# Design review of an antibody Fv against a DUF397 domain-containing protein

Target, a DUF397 domain-containing protein: MNKNDLDPAWLEEQLARAEWQTASSGGTNCVEVAFLDSAIVAIRDSKNQHKPPHIFDDAEYDAFVDGIMRGKLRRA

Starting Fv, numbered sequentially along its heavy (H:) and light (L:) chains: VH: EVKLVESGGGLVQPGGSLKLSCAASGIIFSSNDMSWVRQTPEKRLEWVAYINKDGSQKYYPDTVKGRFTISRDNAKNSLYLQMSSLRSEDTAMYYCARNLSPYEFRGGMDVWGAGTTVTVSS VL: DIQMTQSPSSLSASLGGKVTITCKASQDTMKFLAWYQHKPGKGPRLLIQYATRLRPDIPSRFTGSGSGRDYSFSISNLEPEDIAIYYCLQAWSDPTFGGGTQLEIK

Backbone model:
């Protein structure tokens, strides 16, 4: 789906019911990911939840995950 | 009919303090997120505070963070803005407003009061 | 923070005419964009939310359009009651307003 065609009322409702996931355990200091309907992915900072999430389609998210798995995005 | 009425504005010296009030009627106040927005003498609108319906979340822009505190008393249908360390650039008409969406401020603000004037001058 | 650049700062137009006001955002606002009318002695009045959605009881001669970073607002068939300052508001992030447009009718 082209994220630029998203209906804002729909997106607002999706974010309100989003189930946020994290890779870390027990902490509040992490990146959170939510998988929304229509293969949309939202990513946010758990310490700044009032800030807007970043919105991606599944192809964008998959490319990001693939890059991490190949070691392309490691810190120097 | 939903109605918001601000009060508590006035003239204050720089460095001073002032507490604004907003009385709400015609709504279930405790079910609504609320904001304060100001209009400067140059006619710019600036959001200055947000509080969610139970008061557990409050947000401010950097321009007022640490100097302004938003609060609410749901039993009295009242919203407040405590302003301290006031500066000349805080001179403005201050409005209280109801946030339209239950999802924070993304739906905009649909009900506004008529405002109360704050003048910070020596 | 998302900055909103609103143009023009003032307009003068004839009764029955049409005007268009634009707002450009520094970042994508995902169509969380509202338009307000503000008259002296009153609080601002919400006209349009979500870039294009007209509020109840607002005449259809008010229209909004746009997406991403670029938004437009138009008033057709101008009436004397339309004299006001108009503002856009982005509400995707912490709210920020455009600088306003003073509309005069000659």
């Amino acid at each position: 789906m082209n994220k630029n065609d998203l209906d804002p009322a729909w997106l607002e409702e999706q974010l309100a019911r989003a189930e946020w996931q994290t890779a870390s355990s027990g902490g509040t200091n992490c990146v959170e990911v939510a998988f929304l309907d229509s293969a949309i992915v939202a990513i946010r900072d758990s310490k700044n939840q009032h800030k807007p999430p970043h919105i991606f389609d599944d192809a964008e998210y998959d490319a990001f995950v693939d890059g991490i798995m190949r070691g392309k995005l490691r810190r120097a | 009919e939903v109605k918001l009425v601000e009060s508590g504005g006035g003239l204050v010296q720089p460095g001073g303090s002032l507490k604004l009030s907003c009385a709400a009627s015609g709504i279930i106040f405790s079910s609504n997120d609320m904001s304060w927005v100001r209009q400067t003498p140059e006619k710019r609108l600036e959001w200055v505070a947000y509080i969610n319906k139970d008061g557990s979340q409050k947000y401010y822009p950097d321009t007022v963070k640490g100097r302004f505190t938003i609060s609410r008393d749901n039993a009295k249908n009242s919203l407040y803005l405590q302003m301290s360390s006031l500066r000349s650039e805080d001179t403005a008409m201050y409005y209280c407003a109801r946030n339209l969406s239950p999802y924070e401020f993304r739906g905009g603000m649909d009900v506004w009061g008529a405002g109360t004037t704050v003048t910070v001058s020596s | 923070d998302i900055q909103m650049t609103q143009s023009p700062s003032s307009l003068s137009a004839s009764l029955g005419g049409k005007v268009t006001i634009t707002c450009k955002a520094s970042q994508d606002t995902m169509k969380f964009l509202a338009w307000y009318q503000h008259k002296p002695g009153k609080g601002p009045r919400l006209l349009i939310q979500y870039a294009t959605r007209l509020r109840p009881d607002i005449p259809s001669r008010f229209t909004g359009s746009g997406s991403g970073r670029d938004y437009s607002f138009s008033i057709s068939n101008l009436e004397p009651e339309d004299i006001a300052i108009y503002y856009c508001l982005q509400a995707w992030s912490d709210p920020t307003f455009g600088g306003g447009t003073q509309l005069e009718i000659k």

All structures and shifts in binding described here are computed predictions, and none has been checked by measurement.

Trial 1. The changes are H:F105Y/L:D94Q. In the starting design, which is the first parent, H:Phe105 grazes target His50 and L:Asp94 forms a salt bridge with target Lys51. With both in place, predicted binding stays about level, and the parent is kept. H:Tyr105 hydrogen-bonds to the His50 backbone and its loop neighbours gain contacts with target Glu12 and His50, while L:Gln94 has no lasting partner. The gains may offset the lost charge pair.

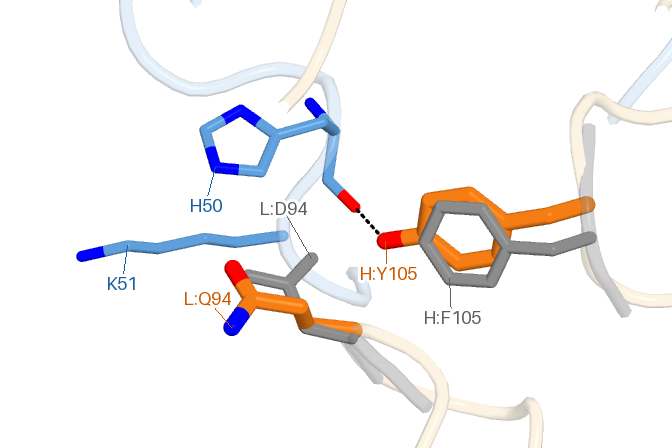
H:F105Y/L:D94Q beside target His50 and Lys51, with old side chains in gray, new ones in orange and target residues in blue. The close-ups each come from a single predicted structure, whose polar contacts are dashed; a bond that most other predictions lack is treated as absent in the text.

Trial 2. H:S101K replaces a CDR-H3 serine that hydrogen-bonds to target Glu12. Carrying it, the binder is essentially unchanged in predicted binding, and the parent stays. The lysine rests against Glu12 without forming a salt bridge, so it seems merely to trade one contact for another.

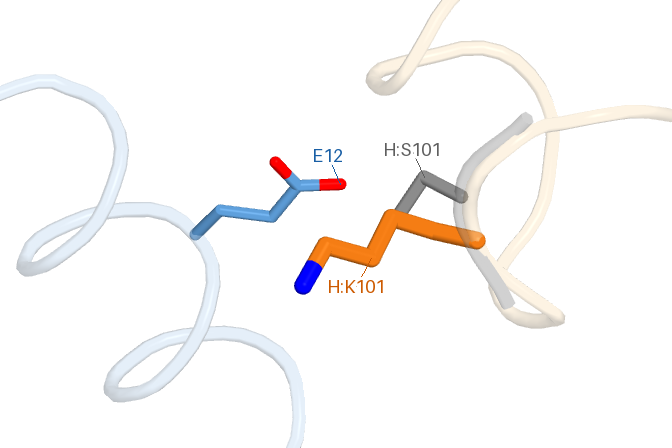
H:S101K beside target Glu12.

Trial 3. L:S93M alters a CDR-L3 serine lying against target Pro52. The variant shows a loss of predicted affinity and is dropped. Methionine still touches Pro52, but neighbouring L:Asp94 loses its salt bridge to target Lys51. The longer, nonpolar side chain may disturb that pairing while adding little of its own.

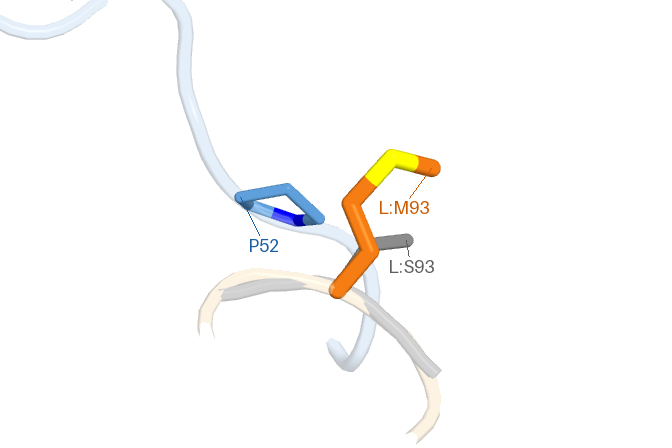
L:S93M beside target Pro52.

Trial 4. L:A91G/L:D94P changes an alanine with no stable target contact and the aspartate paired with target Lys51. Against the parent, predicted binding is far weaker, and neither change is kept. No reliable bound structure emerges. Glycine loosens a backbone and proline restricts it, so the pair may reshape CDR-L3 as well as remove a charge.

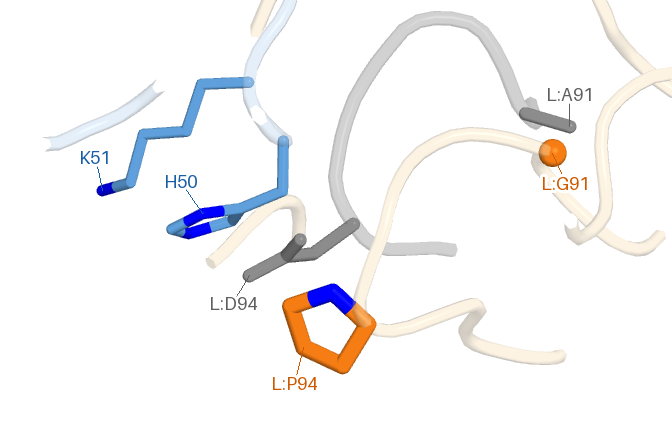
L:A91G/L:D94P with target His50 and Lys51.

Trial 5. H:P102L replaces a CDR-H3 proline that makes no persistent contact with the target. With leucine in place, predicted binding rises, and the variant becomes the parent. H:Leu102 lies against target Glu12 and Glu13, and its backbone and that of H:Tyr103 hydrogen-bond to Glu12, while H:Ser101 lets go. H:Phe105 and H:Arg106 also engage target His50. Proline has no backbone NH to donate, so replacing it probably supplies a donor and lets the loop settle around Glu12.

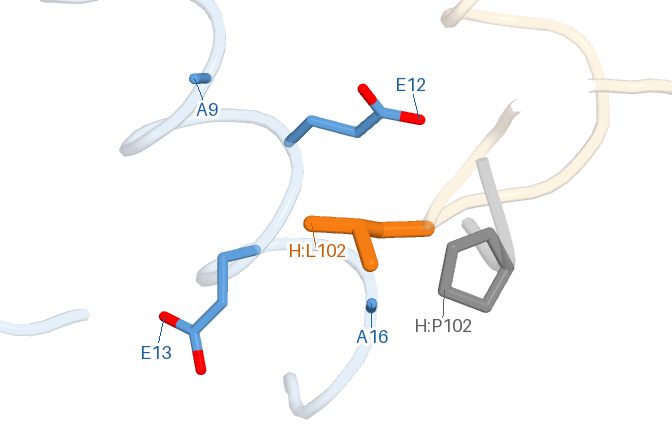
H:P102L with target Ala9, Glu12, Glu13 and Ala16, the earlier binder overlaid on the variant's pose.

Trial 6. H:Y103F/L:F32Y removes one ring hydroxyl and adds another. H:Tyr103 touches target Glu12, Leu15 and Ala16, and L:Phe32 touches target Pro8, Leu11 and Glu12. Carrying both changes, the binder is greatly impaired in predicted binding, and the parent stands. H:Phe103 keeps only its backbone bond to Glu12. L:Tyr32 gains hydrogen bonds to the target backbone but leaves Leu11, and some contacts with target His50 and Leu6 disappear elsewhere. Lost nonpolar packing may outweigh the new bonds, though neither change can be singled out.

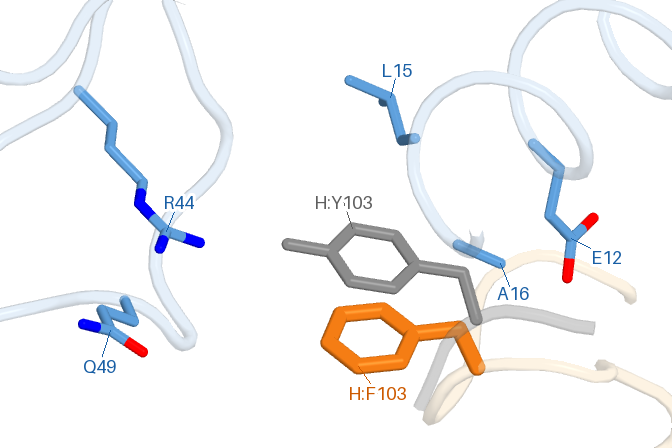
H:Y103F with target Glu12, Leu15, Ala16, Arg44 and Gln49.

Trial 7. H:Y59Q/H:G107S changes a CDR-H2 tyrosine resting on target His50 and a CDR-H3 glycine whose backbone bonds to target Glu12. The result is a large loss of predicted affinity, and the variant is set aside. Its placement on the target is uncertain, so contacts cannot explain the loss. Removing the ring or crowding the loop at the glycine could each contribute.

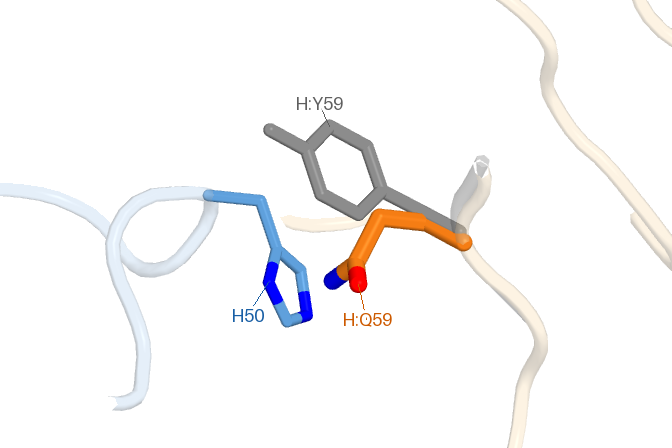
H:Y59Q beside target His50, the variant overlaid on the parent's pose.

Trial 8. H:Y103H/L:Y50R replaces two tyrosines. H:Tyr103 covers target Glu12, Leu15 and Ala16, while L:Tyr50 in CDR-L2 lies on target Pro8 and Ala9 and hydrogen-bonds to Glu12. Compared with the parent, modelled binding is much weaker, and both tyrosines stay. The complex cannot be modelled with confidence. A smaller polar ring and a flexible cation may both be poor matches for the nonpolar parts of this helix.

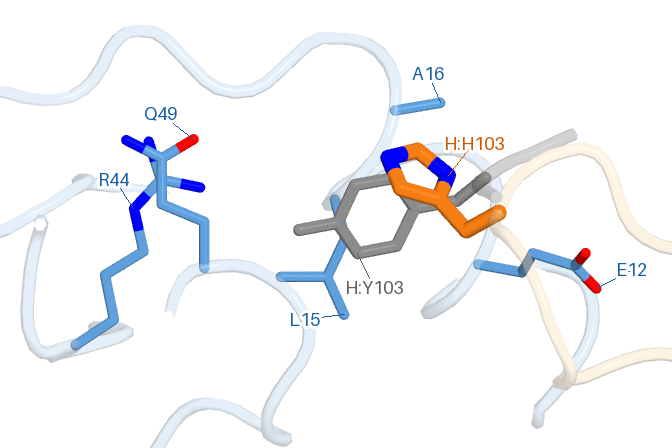
H:Y103H with target Glu12, Leu15, Ala16, Arg44 and Gln49.

Trial 9. H:Y103W/L:F32R/L:Y50W changes the aromatic residues lining the target helix from Pro8 to Ala16. With these in place, predicted binding falls sharply, and the parent is retained. No dependable binding arrangement is found. The tryptophans may be too bulky, and arginine would bring a charge beside target Leu11, but these effects cannot be separated.

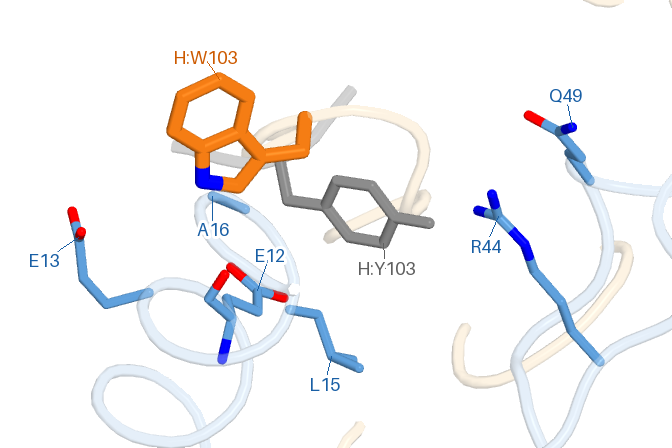
H:Y103W with target Glu12, Glu13, Leu15, Ala16, Arg44 and Gln49.

Trial 10. L:W92V replaces the CDR-L3 tryptophan that touches target Leu11, Leu15, Pro52, Pro53 and Ile55. Carrying valine, the binder is severely impaired in predicted binding, so tryptophan stays. The variant has no trustworthy docked structure. This lone change isolates the position: the broad indole probably spans a hydrophobic patch, from the helix to the Pro52 loop, that valine is too small to cover.

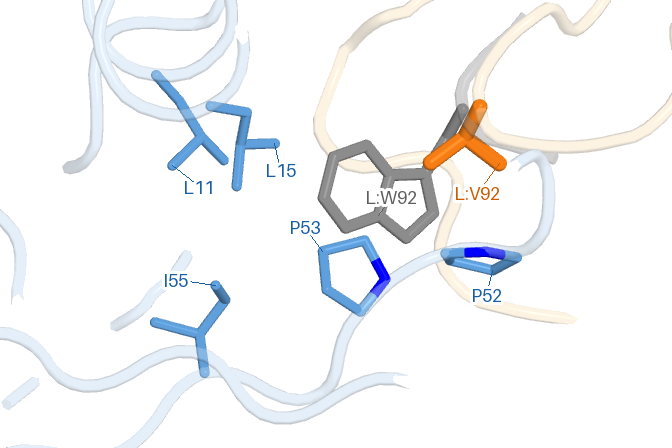
L:W92V with target Leu11, Leu15, Pro52, Pro53 and Ile55.

Trial 11. H:L102V/H:Y103R alters neighbours whose backbones bond to target Glu12 and which also reach target Glu13, Leu15 and Ala16. The variant loses predicted affinity and is not kept. H:Val102 makes no stable contact, H:Arg103 touches only Ala16, and H:Arg106 loses its hold on target Glu12 and His50. Valine's branching near the backbone, the missing ring, or both may pull CDR-H3 out of position.

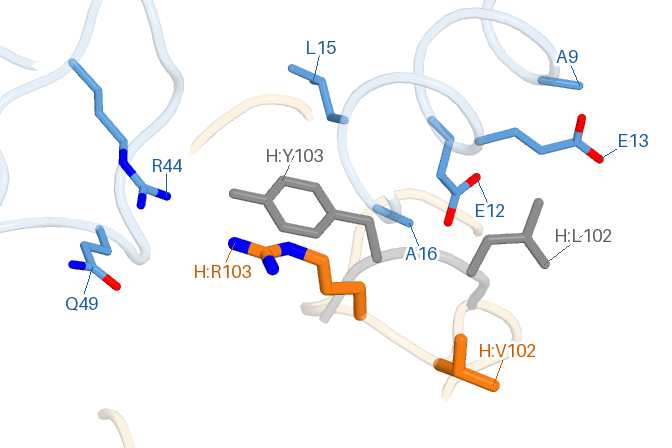
H:L102V/H:Y103R with target residues including Glu12, Glu13, Leu15 and Ala16.

Trial 12. The changes are H:R106M/H:G107D/L:S93L. H:Arg106 lies against target Glu12 and bonds to the backbone of target His50, the H:Gly107 backbone bonds to Glu12, and L:Ser93 touches target Pro52. Relative to the parent, computed binding is far weaker, and all are discarded. How the variant would sit is unclear. Methionine lacks arginine's side-chain donors, and aspartate could repel Glu12, but neither explanation is tested alone.

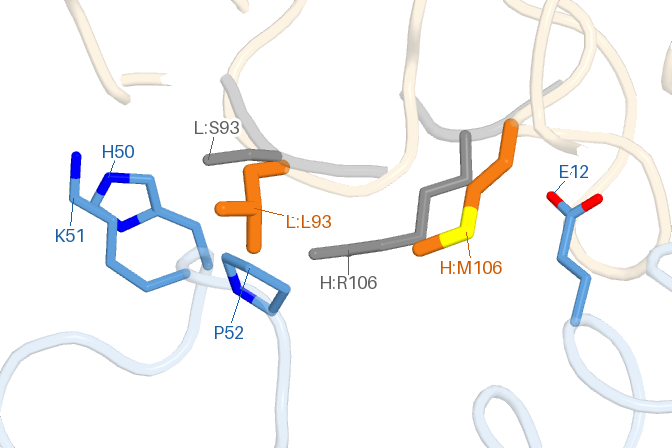
H:R106M/L:S93L with target Glu12, His50, Lys51 and Pro52, the variant overlaid on the parent's pose.

Trial 13. L:D28L/L:F32G changes a CDR-L1 aspartate with no regular target contact and the phenylalanine on target Pro8, Leu11 and Glu12. The variant shows a large drop in predicted affinity, leaving the parent in place. No convincing complex is obtained. Losing the ring against the helix is the likelier cause, although L:D28L could also affect the loop.

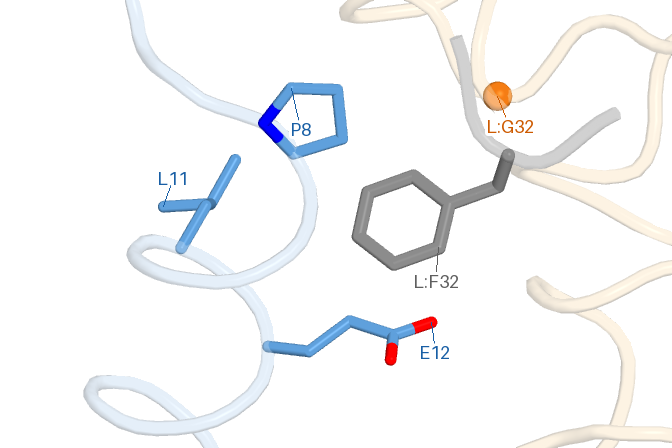
L:F32G with target Pro8, Leu11 and Glu12.

Trial 14. The changes are H:S31E/H:L102K/L:S93D. H:Ser31 in CDR-H1 has no settled target contact, H:Leu102 meets target Glu12 and Glu13, and L:Ser93 meets target Pro52. With all three in place, predicted binding rises, and this becomes the parent. H:Lys102 keeps leucine's contacts and adds a salt bridge to Glu13. L:Asp93 stays on Pro52 and pairs with target Lys51, while H:Glu31 remains unengaged. Complementary charges plausibly explain the gain, but the share of each change is unknown.

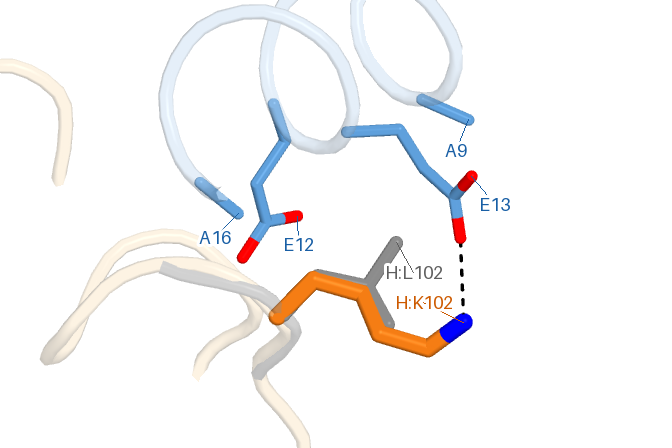
H:L102K with target Ala9, Glu12, Glu13 and Ala16.

Trial 15. H:K102L/H:E104I changes the lysine paired with target Glu13 and a CDR-H3 glutamate resting on target His50. Carrying both, the binder is improved in predicted binding and becomes the parent. The Glu13 salt bridge goes, as does a bond from L:Asp94 to His50. H:Ile104 lies against both target Gln49 and His50, and new hydrogen bonds join H:Gln57 to Gln49 and H:Tyr103 to target Arg44. A closer fit along this target loop may account for the gain, although H:E104I is not tested alone.

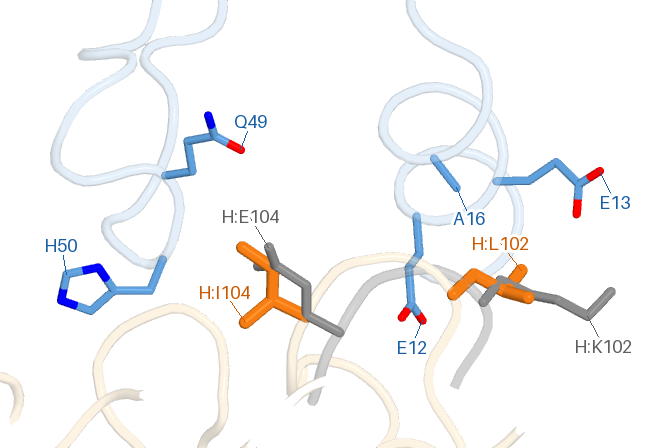
H:K102L/H:E104I with target Glu12, Glu13, Ala16, Gln49 and His50.

Trial 16. H:Y59F/H:G107L changes the tyrosine on target His50 and the glycine that now only brushes target Glu12. Against the parent, predicted binding is much weaker, and the pair is dropped. H:Phe59 still meets His50 and H:Leu107 presses on Glu12, but H:Leu102 leaves target Glu13, and H:Gln57 and H:Tyr103 lose their bonds to target Gln49. Added bulk may displace CDR-H3, though the missing hydroxyl could matter too.

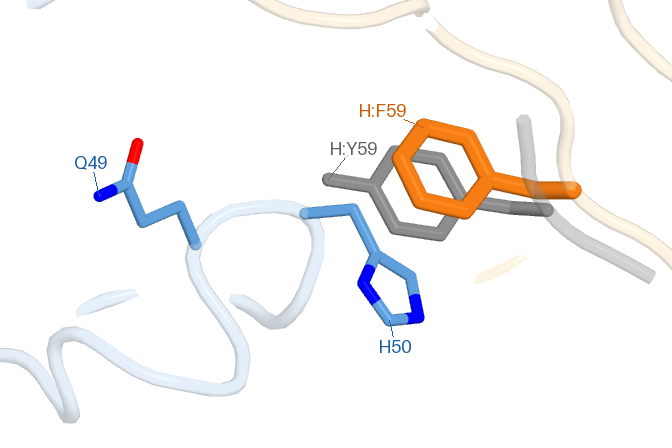
H:Y59F with target Gln49 and His50.

Trial 17. H:Y59Q/L:F32L replaces the ring on target His50 and the ring on target Pro8, Leu11 and Glu12. The variant shows a steep loss of predicted affinity and is not carried forward. H:Gln59 still touches His50 and adds a hydrogen bond to it, but L:Leu32 reaches only Pro8, and heavy-chain bonds to target Arg44 and Gln49 vanish. Reduced coverage of the helix and a shifted heavy chain may both contribute.

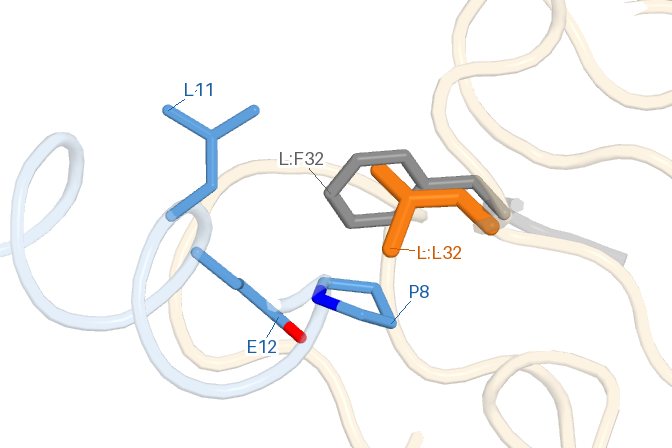
L:F32L with target Pro8, Leu11 and Glu12.

The best design overall comes from trial 15. It carries H:S31E/H:P102L/H:E104I/L:S93D and is predicted to bind far better than the starting Fv.

Final sequence: VH: EVKLVESGGGLVQPGGSLKLSCAASGIIFSENDMSWVRQTPEKRLEWVAYINKDGSQKYYPDTVKGRFTISRDNAKNSLYLQMSSLRSEDTAMYYCARNLSLYIFRGGMDVWGAGTTVTVSS VL: DIQMTQSPSSLSASLGGKVTITCKASQDTMKFLAWYQHKPGKGPRLLIQYATRLRPDIPSRFTGSGSGRDYSFSISNLEPEDIAIYYCLQAWDDPTFGGGTQLEIK

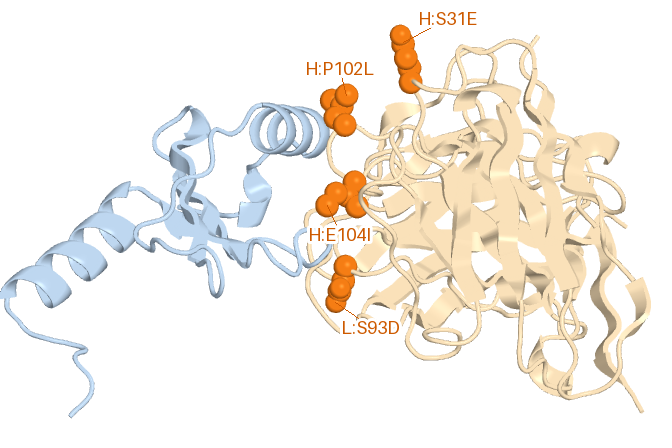
The whole final complex, with the target in pale blue, the binder in pale orange and side chains that differ from the start as orange spheres.

The predictions favor aromatic coverage of the target helix from Pro8 to Ala16 and the hydrophobic patch beside it. The clearest case is L:Trp92, which spans target Leu11, Leu15, Pro52, Pro53 and Ile55. L:Phe32, L:Tyr50 and H:Tyr103 line the helix, and H:Tyr59 rests on target His50. Every variant altering one of these four has weaker predicted binding, though each carries more than one change.

Target Glu12 appears best served by hydrogen-bond donors, namely L:Tyr50 and the backbones of H:Leu102 and H:Tyr103. Leucine or lysine at H:102 supports that arrangement. Along the target loop from Gln49 to Pro52, the favored design combines nonpolar packing from H:Ile104 and H:Phe105, hydrogen bonds from H:Gln57, H:Tyr103 and H:Arg106, and acidic L:Asp93 and L:Asp94 facing Lys51. H:Glu31 has no demonstrated role.

The predictions argue against proline at H:102, a small side chain at L:92 and methionine at L:93. On the less direct evidence of combined changes, they also discourage replacing H:Gly107, putting glycine and proline into CDR-L3, and trading the rings on the helix for smaller or charged side chains.